The target was a MalT-like TPR region protein from Thermogemmatispora, possibly a single domain of a larger chain. Its binding site was mostly helical and combined aromatic and aliphatic side chains with arginines, glutamines and acidic residues. The binder was a nanobody, numbered here sequentially along its chain rather than by an antibody scheme. All structures and outcomes were model predictions, so experiments might show different effects on binding.

Target sequence: MKLNRAAVHHEGAKLLLTQAQRQGERKRLSEAYRELLQARSALGSDVGLWQMYLDVTEAKLFLAQGDVEQSAWLGVKAWGAAQEMGSVKVEPELRALYASLSRKAVTNASVQRLGLELGIC

Starting nanobody: QVQLQESGGGLEQAGDSLRLSCAASGLPSDLVAMGWFRQAPGKEREFVAYISWDGDSTYYTNSVKGRFTISRDNAKNTVYLQMNSLKPEDTAVYYCARLRGIEFSDSEEYYDYWGQGTQVTVSS

This is the structural model for those sequences.
């Protein structure tokens, strides 16, 4: 089942990202990137709920690399998908993402876009 | 400040080869996928090729498969497009661009930084 393979790779990516964030190990960021790509490949072009979760994880990957524009753009993408599906499951994570992004780059246009989409500013 | 600069364009004859380069500077991360697009006179800009951040995945539009090869040298922050067996239909301004996110896309809306372009002209 493609969802089972996608879920395994996604959990692997989240673990590696957490490890990279705690220890600052860039090698683990590259490994998380590869696991996330495998999750997307196993999932294919369908199943919007899972794509939303993958977008949130990818946003955190770019935040860990310091790329606030990519991170914020993925946050907006994930929030847009959540609104289309009528889901609030990722809202707490996206609000936490925004808090982290605004501490790094509050004047960044993409970060401000995410805040506007979430109704924070 | 992110800058992408294409080079290597020129005038070629059909059947010739040409290599384009795209030098990147100021990127906020080194985990970036890149693409080449082209725009012929009077036409919309179209996807040509994509390469993943590590070079392991590539995609090509059908009209260039087998003739063009995208590659990258991450030590130099440079992406290349080797164009073999050129045809007059390859005449265009060629642009390199950085993909938003990690997932392949052939849609220009998913690319956020663009070079200024380099002209390739292929005569019969």
């Amino acid at each position: 089942m493609k969802l089972n393979r996608a879920a395994v790779h996604h959990e692997g990516a989240k673990l590696l990202l957490t490890q990279a964030q705690r220890q600052g190990e860039r090698k683990r960021l590259s490994e998380a990137y590869r696991e996330l790509l495998q999750a997307r490949s196993a999932l294919g072009s369908d199943v919007g709920l899972w794509q939303m979760y993958l977008d949130v994880t990818e946003a955190k990957l770019f935040l860990a690399q310091g790329d606030v524009e990519q991170s914020a753009w993925l946050g907006v993408k994930a929030w847009g998908a959540a609104q289309e599906m009528g889901s609030v499951k990722v809202e707490p994570e996206l609000r936490a993402l925004y808090a982290s992004l605004s501490r790094k780059a509050v004047t960044n246009a993409s970060v401000q876009r995410l805040g506007l989409e979430l109704g924070i500013c | 400040q992110v800058q992408l600069q294409e080079s290597g364009g020129g005038l070629e004859q059909a059947g010739d080869s040409l290599r384009l380069s795209c030098a990147a500077s100021g990127l906020p991360s080194d985990l970036v996928a890149m693409g080449w697009f082209r725009q012929a006179p009077g036409k919309e800009r179209e996807f040509v090729a994509y390469i993943s951040w590590d070079g392991d995945s590539t995609y090509y539009t059908n009209s260039v498969k087998g003739r063009f090869t995208i590659s990258r040298d991450n030590a130099k922050n440079t992406v290349y497009l080797q164009m073999n067996s050129l045809k007059p239909e390859d005449t265009a301004v060629y642009y390199c661009a950085r993909l938003r996110g990690i997932e392949f896309s052939d849609s220009e809306e998913y690319y956020d930084y663009w070079g200024q372009g380099t002209q390739v002209t292929v005569s019969s």

Each variant was made from, and compared with, the best design up to that point, called the reference.

The first variant combined R98F and Y110F in CDR3 and was predicted to be severely damaging. The binder's Arg98 had formed a salt bridge with target Asp67 and rested against Gln70, while its Tyr110 lay on target Trp73. The variant could not be placed reliably. Phenylalanine cannot pair with a carboxylate, which may have contributed.

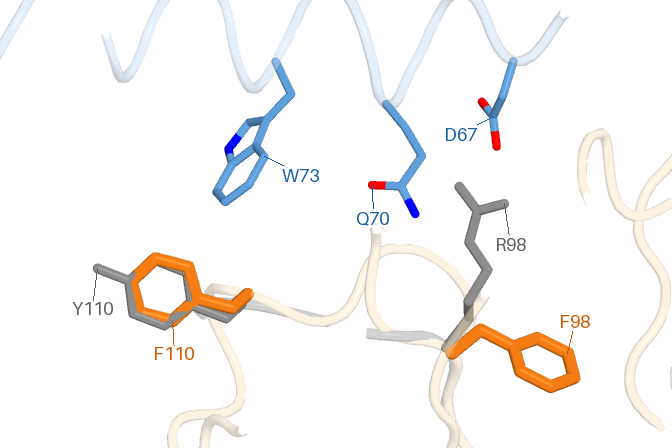
R98F and Y110F overlaid on the reference pose near Asp67, Gln70 and Trp73, with old side chains gray, new ones orange and target residues blue. Here and below, any dashes link polar atoms that lie close in one sampled model; some don't hold up in repeat predictions, and the text doesn't count them.

L99A, E103Q, Y110F and D112N, all in CDR3, were together predicted to be advantageous, and this variant became the reference. Binder Asp112 had sat near the like charge of target Glu69, whereas the neutral Asn112 hydrogen-bonded to Gln70. Gln103 stayed against target Arg40, with a hydrogen bond replacing the salt bridge, and position 99 lost its backbone hydrogen bond to Gln70. Relief of repulsion was a plausible but unisolated cause. Phe110 still lay on Trp73, which pointed to R98F as the earlier problem.

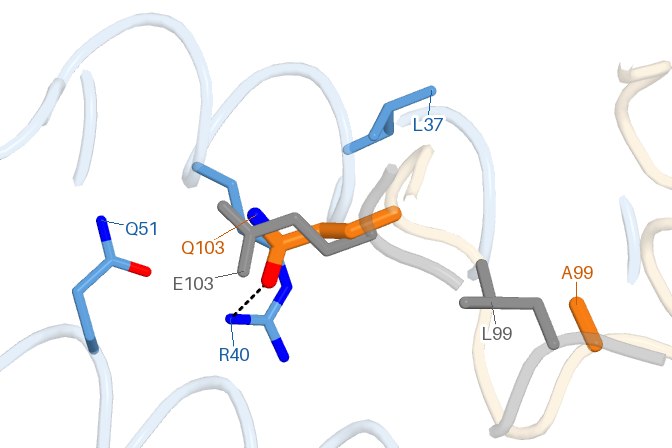
E103Q and L99A, with target Leu37, Arg40 and Gln51.

For R98K with R100K, the predicted effect was strongly damaging. Lys98 kept the salt bridge to target Asp67, and Lys100 still touched Gln70 and Trp73, although its backbone bond to Gln70 disappeared. In CDR1, binder Ser29 shifted from Asp67 to Gln65. These modest changes hardly explained the loss, though arginine's flat guanidinium may suit this surface better than lysine's amine.

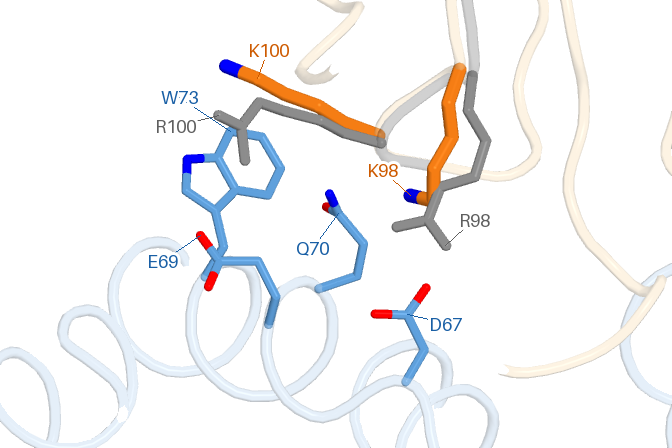
R98K and R100K, with target Asp67, Glu69, Gln70 and Trp73.

The neighboring substitutions G101L and I102K were predicted to be very damaging, leaving no dependable binding pose. Binder Gly101 had lain close to target Glu58, Phe62 and Gln70, and Ile102 had nestled among Tyr33, Leu36, Leu37 and Glu58. Added bulk at the glycine or a charge in this largely nonpolar pocket could each have been responsible.

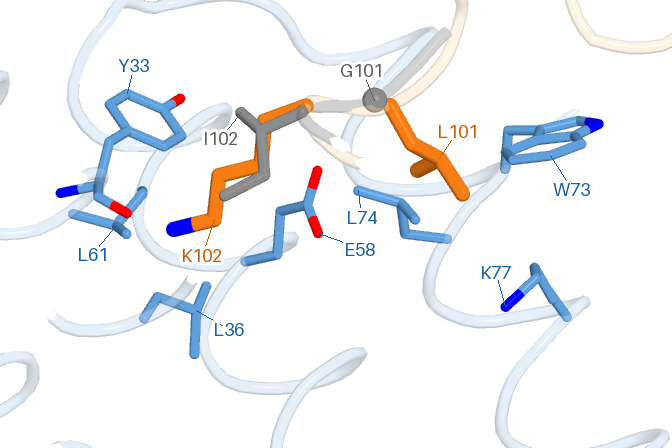
G101L and I102K overlaid on the reference pose, with target residues including Tyr33, Leu36, Glu58 and Trp73.

Pairing D56Q in CDR2 with A99K in CDR3 was predicted to be advantageous, and both were carried forward. Gln56 gave up the aspartate's salt bridge to target Arg34, and Lys99 only grazed Gln70, so the direct contacts did not explain the gain. Nearby, binder Arg98 regained contact with Gln70, and the backbone bond to that residue passed from Arg100 to Gly101, suggesting a resettled loop.

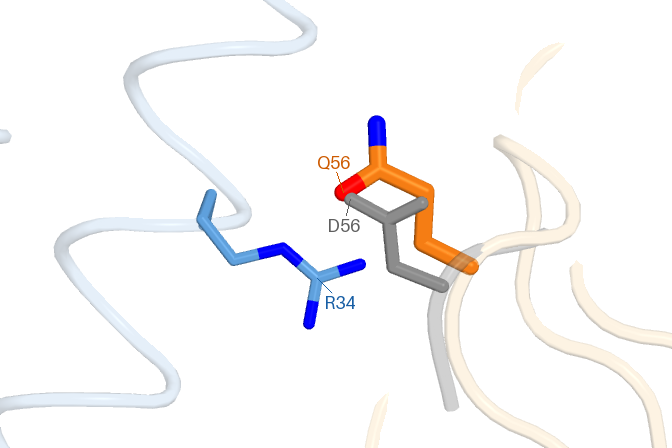
D56Q, with target Arg34.

F110G alone was predicted to be highly damaging. Removing the ring ended this position's contact with target Trp73, and binder Asn112 lost a hydrogen bond it had by then formed with Glu69. The aromatic side chain probably both covered the tryptophan and steadied CDR3.

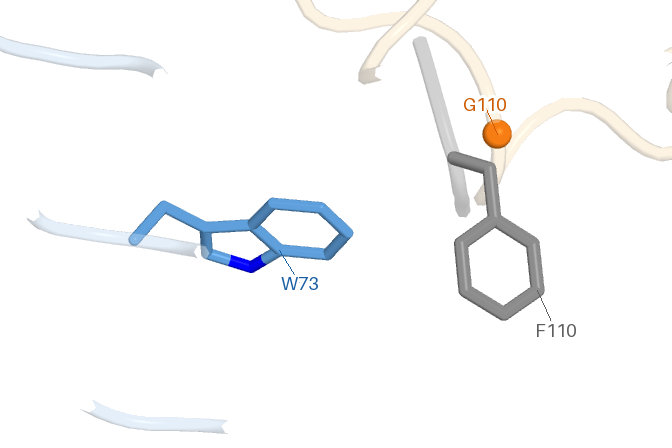
F110G, with target Trp73.

In CDR1, L31Q was predicted to be severely damaging. The leucine had fitted against target Leu29, Ser30, Tyr33 and Gln65, and with glutamine no reliable complex emerged. An amide of similar size was presumably a poor match for this partly hydrophobic patch.

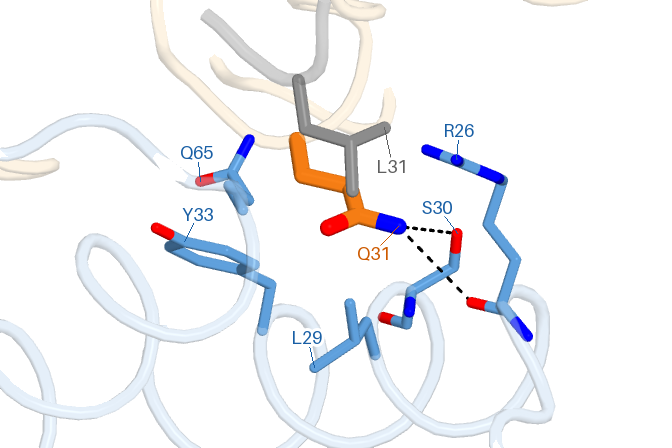
L31Q, with target Arg26, Leu29, Ser30, Tyr33 and Gln65.

Y113R, at the end of CDR3, was predicted to be advantageous and gave the next reference. The tyrosine had only brushed target Glu69, whereas the arginine formed a salt bridge with it. As this was the sole substitution, the gain could reasonably be attributed to a long, positive side chain meeting the carboxylate.

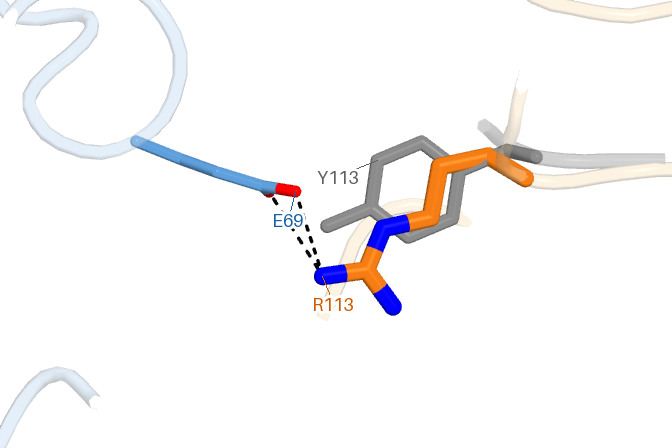
Y113R, with target Glu69.

Combining D30Q with the reversion R113Y was predicted to be markedly damaging. Binder Asp30 had formed a salt bridge with target Arg26, which Gln30 scarcely reached, and the adjacent Leu31 also lost touch with that arginine. Tyr113 hydrogen-bonded to Glu69 but could not complement its charge. Ion pairing thus suffered in both CDR1 and CDR3.

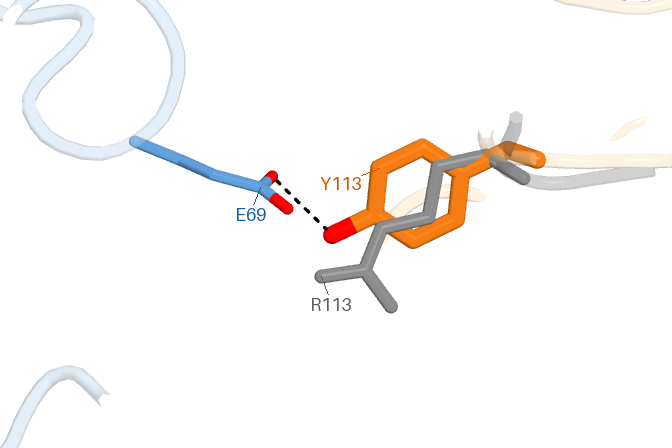
R113Y, with target Glu69.

With N112D as its partner, D30Q was again predicted to be strongly damaging. Gln30 made no lasting contact, and Asp112 replaced a hydrogen bond to target Glu69 with a clash of like charges. The binder's Leu31 and Arg98 also drew away from Arg26 and Gln70, respectively. The recurrence cast suspicion on D30Q, although it was never tested alone.

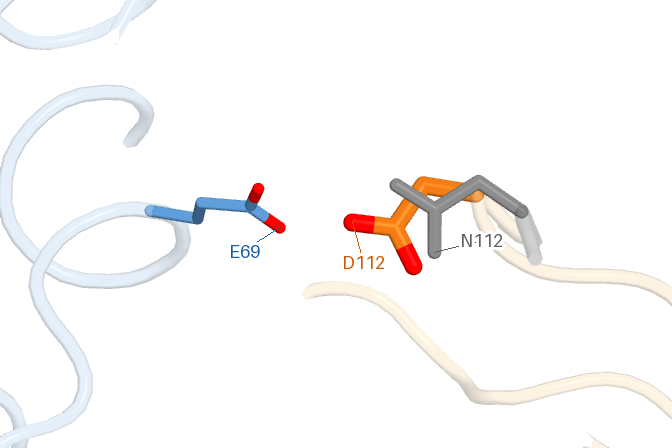
N112D, with target Glu69.

S29K and D30Y in CDR1, joined by D54M and S57D in CDR2, were predicted to be very damaging. In the reference, binder Ser29 hydrogen-bonded to target Gln65 and Asp30 paired with Arg26, while Asp54 and Ser57 held Arg34 through a salt bridge and a hydrogen bond. The variant had no trustworthy pose, perhaps because both arginines lost their established acidic partners.

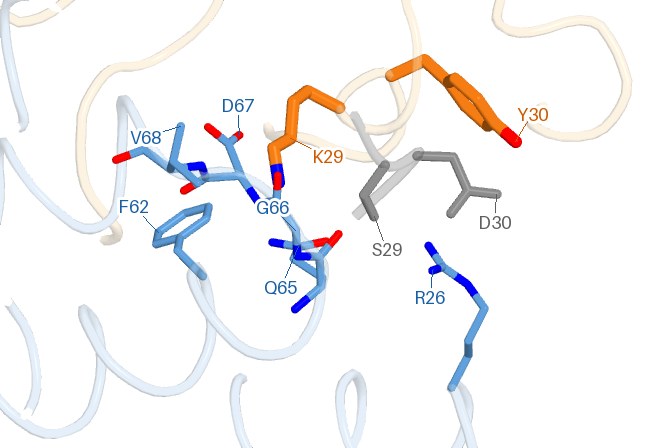
S29K and D30Y overlaid on the reference pose, with target residues including Arg26, Gln65 and Asp67.

The set S29D, D54A, R98Q and R100K was predicted to be severely damaging, and its placement was uncertain. It removed the charges with which binder Asp54 met target Arg34 and Arg98 now met Glu69. It also altered the residues facing Gln65 and Trp73, so no single cause could be identified.

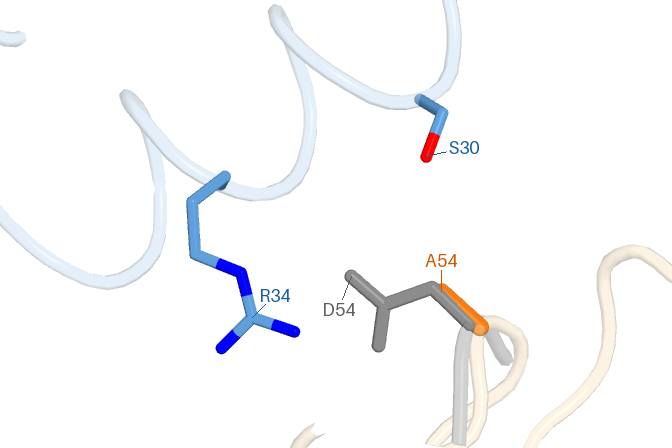
D54A overlaid on the reference pose, with target Ser30 and Arg34.

For I102H, the prediction was a heavily damaging effect. Histidine preserved the backbone hydrogen bond to target Glu58 and still touched Tyr33 and Phe62, but no longer reached Leu37. A flat, polar ring probably filled the pocket less well than branched, nonpolar isoleucine.

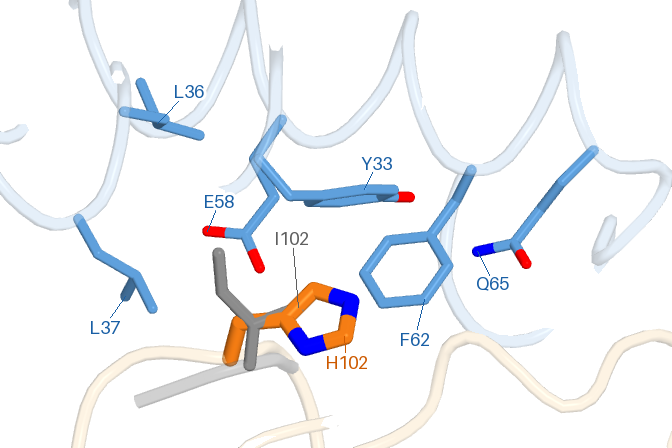
I102H, with target residues including Tyr33, Leu37, Glu58 and Phe62.

S29N together with G101Y was predicted to be highly damaging. Binder Ser29 had bonded to target Gln65, and the backbone of Gly101 to Gln70. The variant gave no credible pose, possibly because so close a backbone approach left no room for a tyrosine ring.

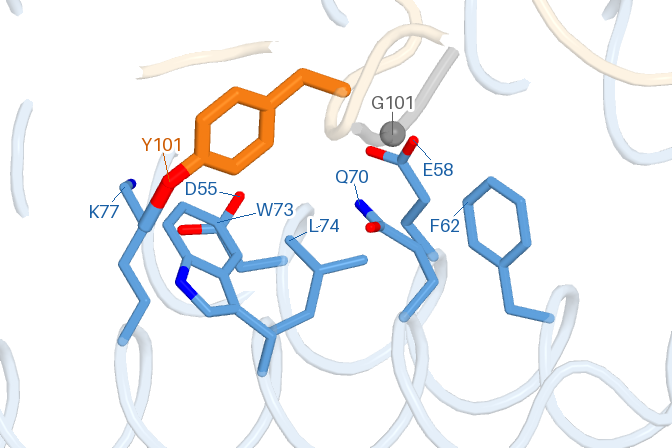
G101Y, with target residues including Glu58, Phe62, Gln70 and Trp73.

The pair S29T and I102P was predicted to be severely damaging, again without a reliable complex. Threonine retained a hydroxyl that might have reached target Gln65. Proline, however, lacks a backbone NH and restricts the loop, so it may have disrupted both the bond to Glu58 and the fit of the pocket.

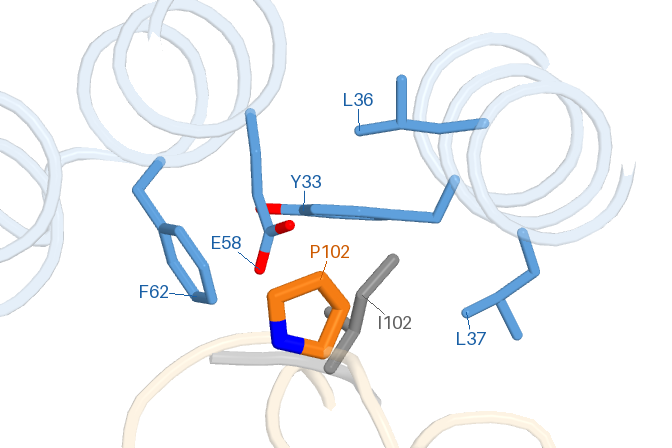
I102P overlaid on the reference pose, with target Tyr33, Leu36, Leu37, Glu58 and Phe62.

Introducing S105P and R113Y into CDR3 was predicted to be very damaging, and the binding mode became uncertain. Binder Ser105 had made no stable target contact, so any effect of proline probably came through loop shape. The reversion removed the salt bridge from position 113 to target Glu69, but earlier designs had docked with tyrosine there, so that loss seemed an incomplete explanation.

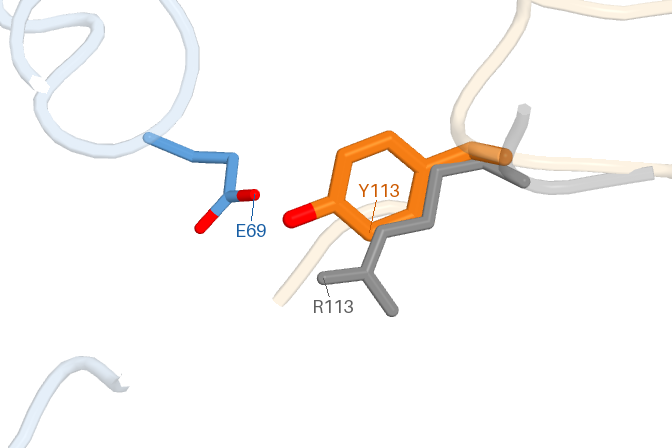
R113Y, with target Glu69.

A variant carrying S29Y, D54N, G101N and R113A was predicted to be strongly damaging and could not be positioned with confidence. It neutralized binder partners of target Arg34 and Glu69 and enlarged the small residues beside Gln65 and Gln70. Any of these changes could have contributed.

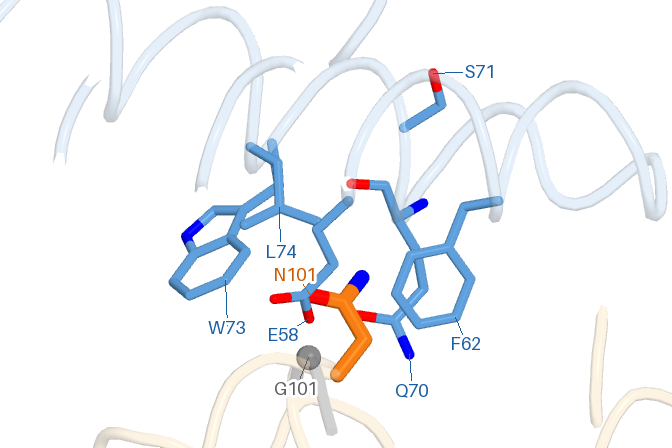
G101N overlaid on the reference pose, with target residues including Glu58, Phe62, Gln70 and Trp73.

L31D with Q103N was predicted to be severely damaging, with no dependable pose. Binder Leu31 had lain against target Arg26, Leu29, Tyr33 and Gln65, and Gln103 against Arg40. The shorter asparagine may have fallen short of Arg40, while the result with aspartate agreed with L31Q in suggesting a need for nonpolar character at position 31.

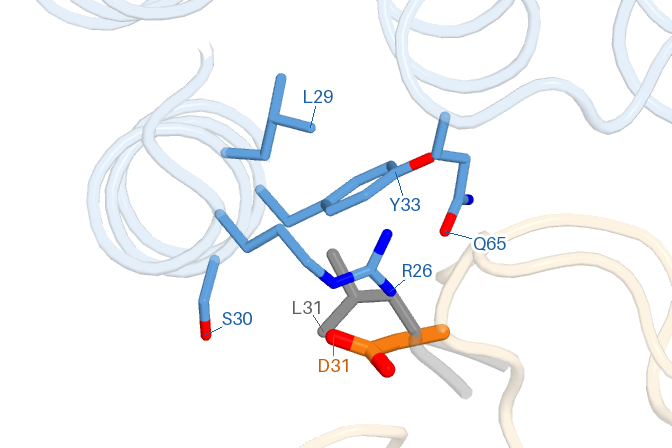
L31D overlaid on the reference pose, with target Arg26, Leu29, Ser30, Tyr33 and Gln65.

The best design overall was therefore the Y113R variant, which differed from the start by D56Q, L99K, E103Q, Y110F, D112N and Y113R. It was predicted to be far better than the starting nanobody, and its interface was modelled with confidence.

Final nanobody: QVQLQESGGGLEQAGDSLRLSCAASGLPSDLVAMGWFRQAPGKEREFVAYISWDGQSTYYTNSVKGRFTISRDNAKNTVYLQMNSLKPEDTAVYYCARKRGIQFSDSEEFYNRWGQGTQVTVSS

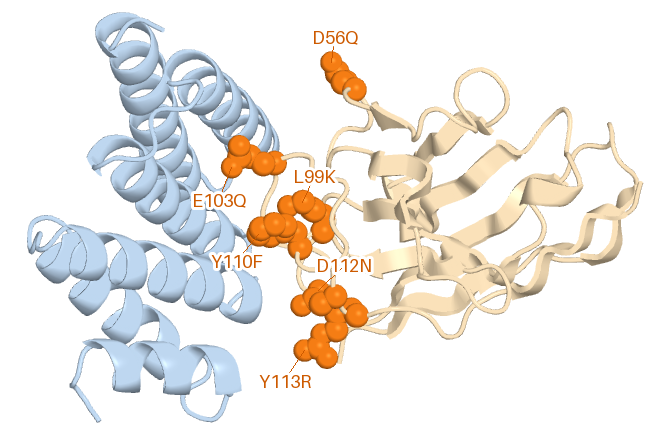
The final complex, with the target pale blue, the binder pale orange and side chains that differ from the start as orange spheres.

The predictions favored a binder with nonpolar anchors surrounded by matched charges. Single substitutions supported leucine at position 31 against target Leu29 and Tyr33, isoleucine at 102 among Tyr33, Leu37 and Phe62, an aromatic ring at 110 on Trp73, and arginine at 113 opposite Glu69. Binder Trp53 also lay against Tyr33, Arg34 and Leu37, but was never varied.

Evidence from combined substitutions was less direct. It favored acidic residues at binder positions 30 and 54 for target Arg26 and Arg34, arginines at 98 and 100 along the Glu69, Gln70 and Trp73 surface, a neutral amide at 112, and the small Ser29 and Gly101. The changes to avoid, by these predictions, were polar or missing side chains at the nonpolar anchors, bulk at 101, proline within CDR3, and negative charge beside Glu69.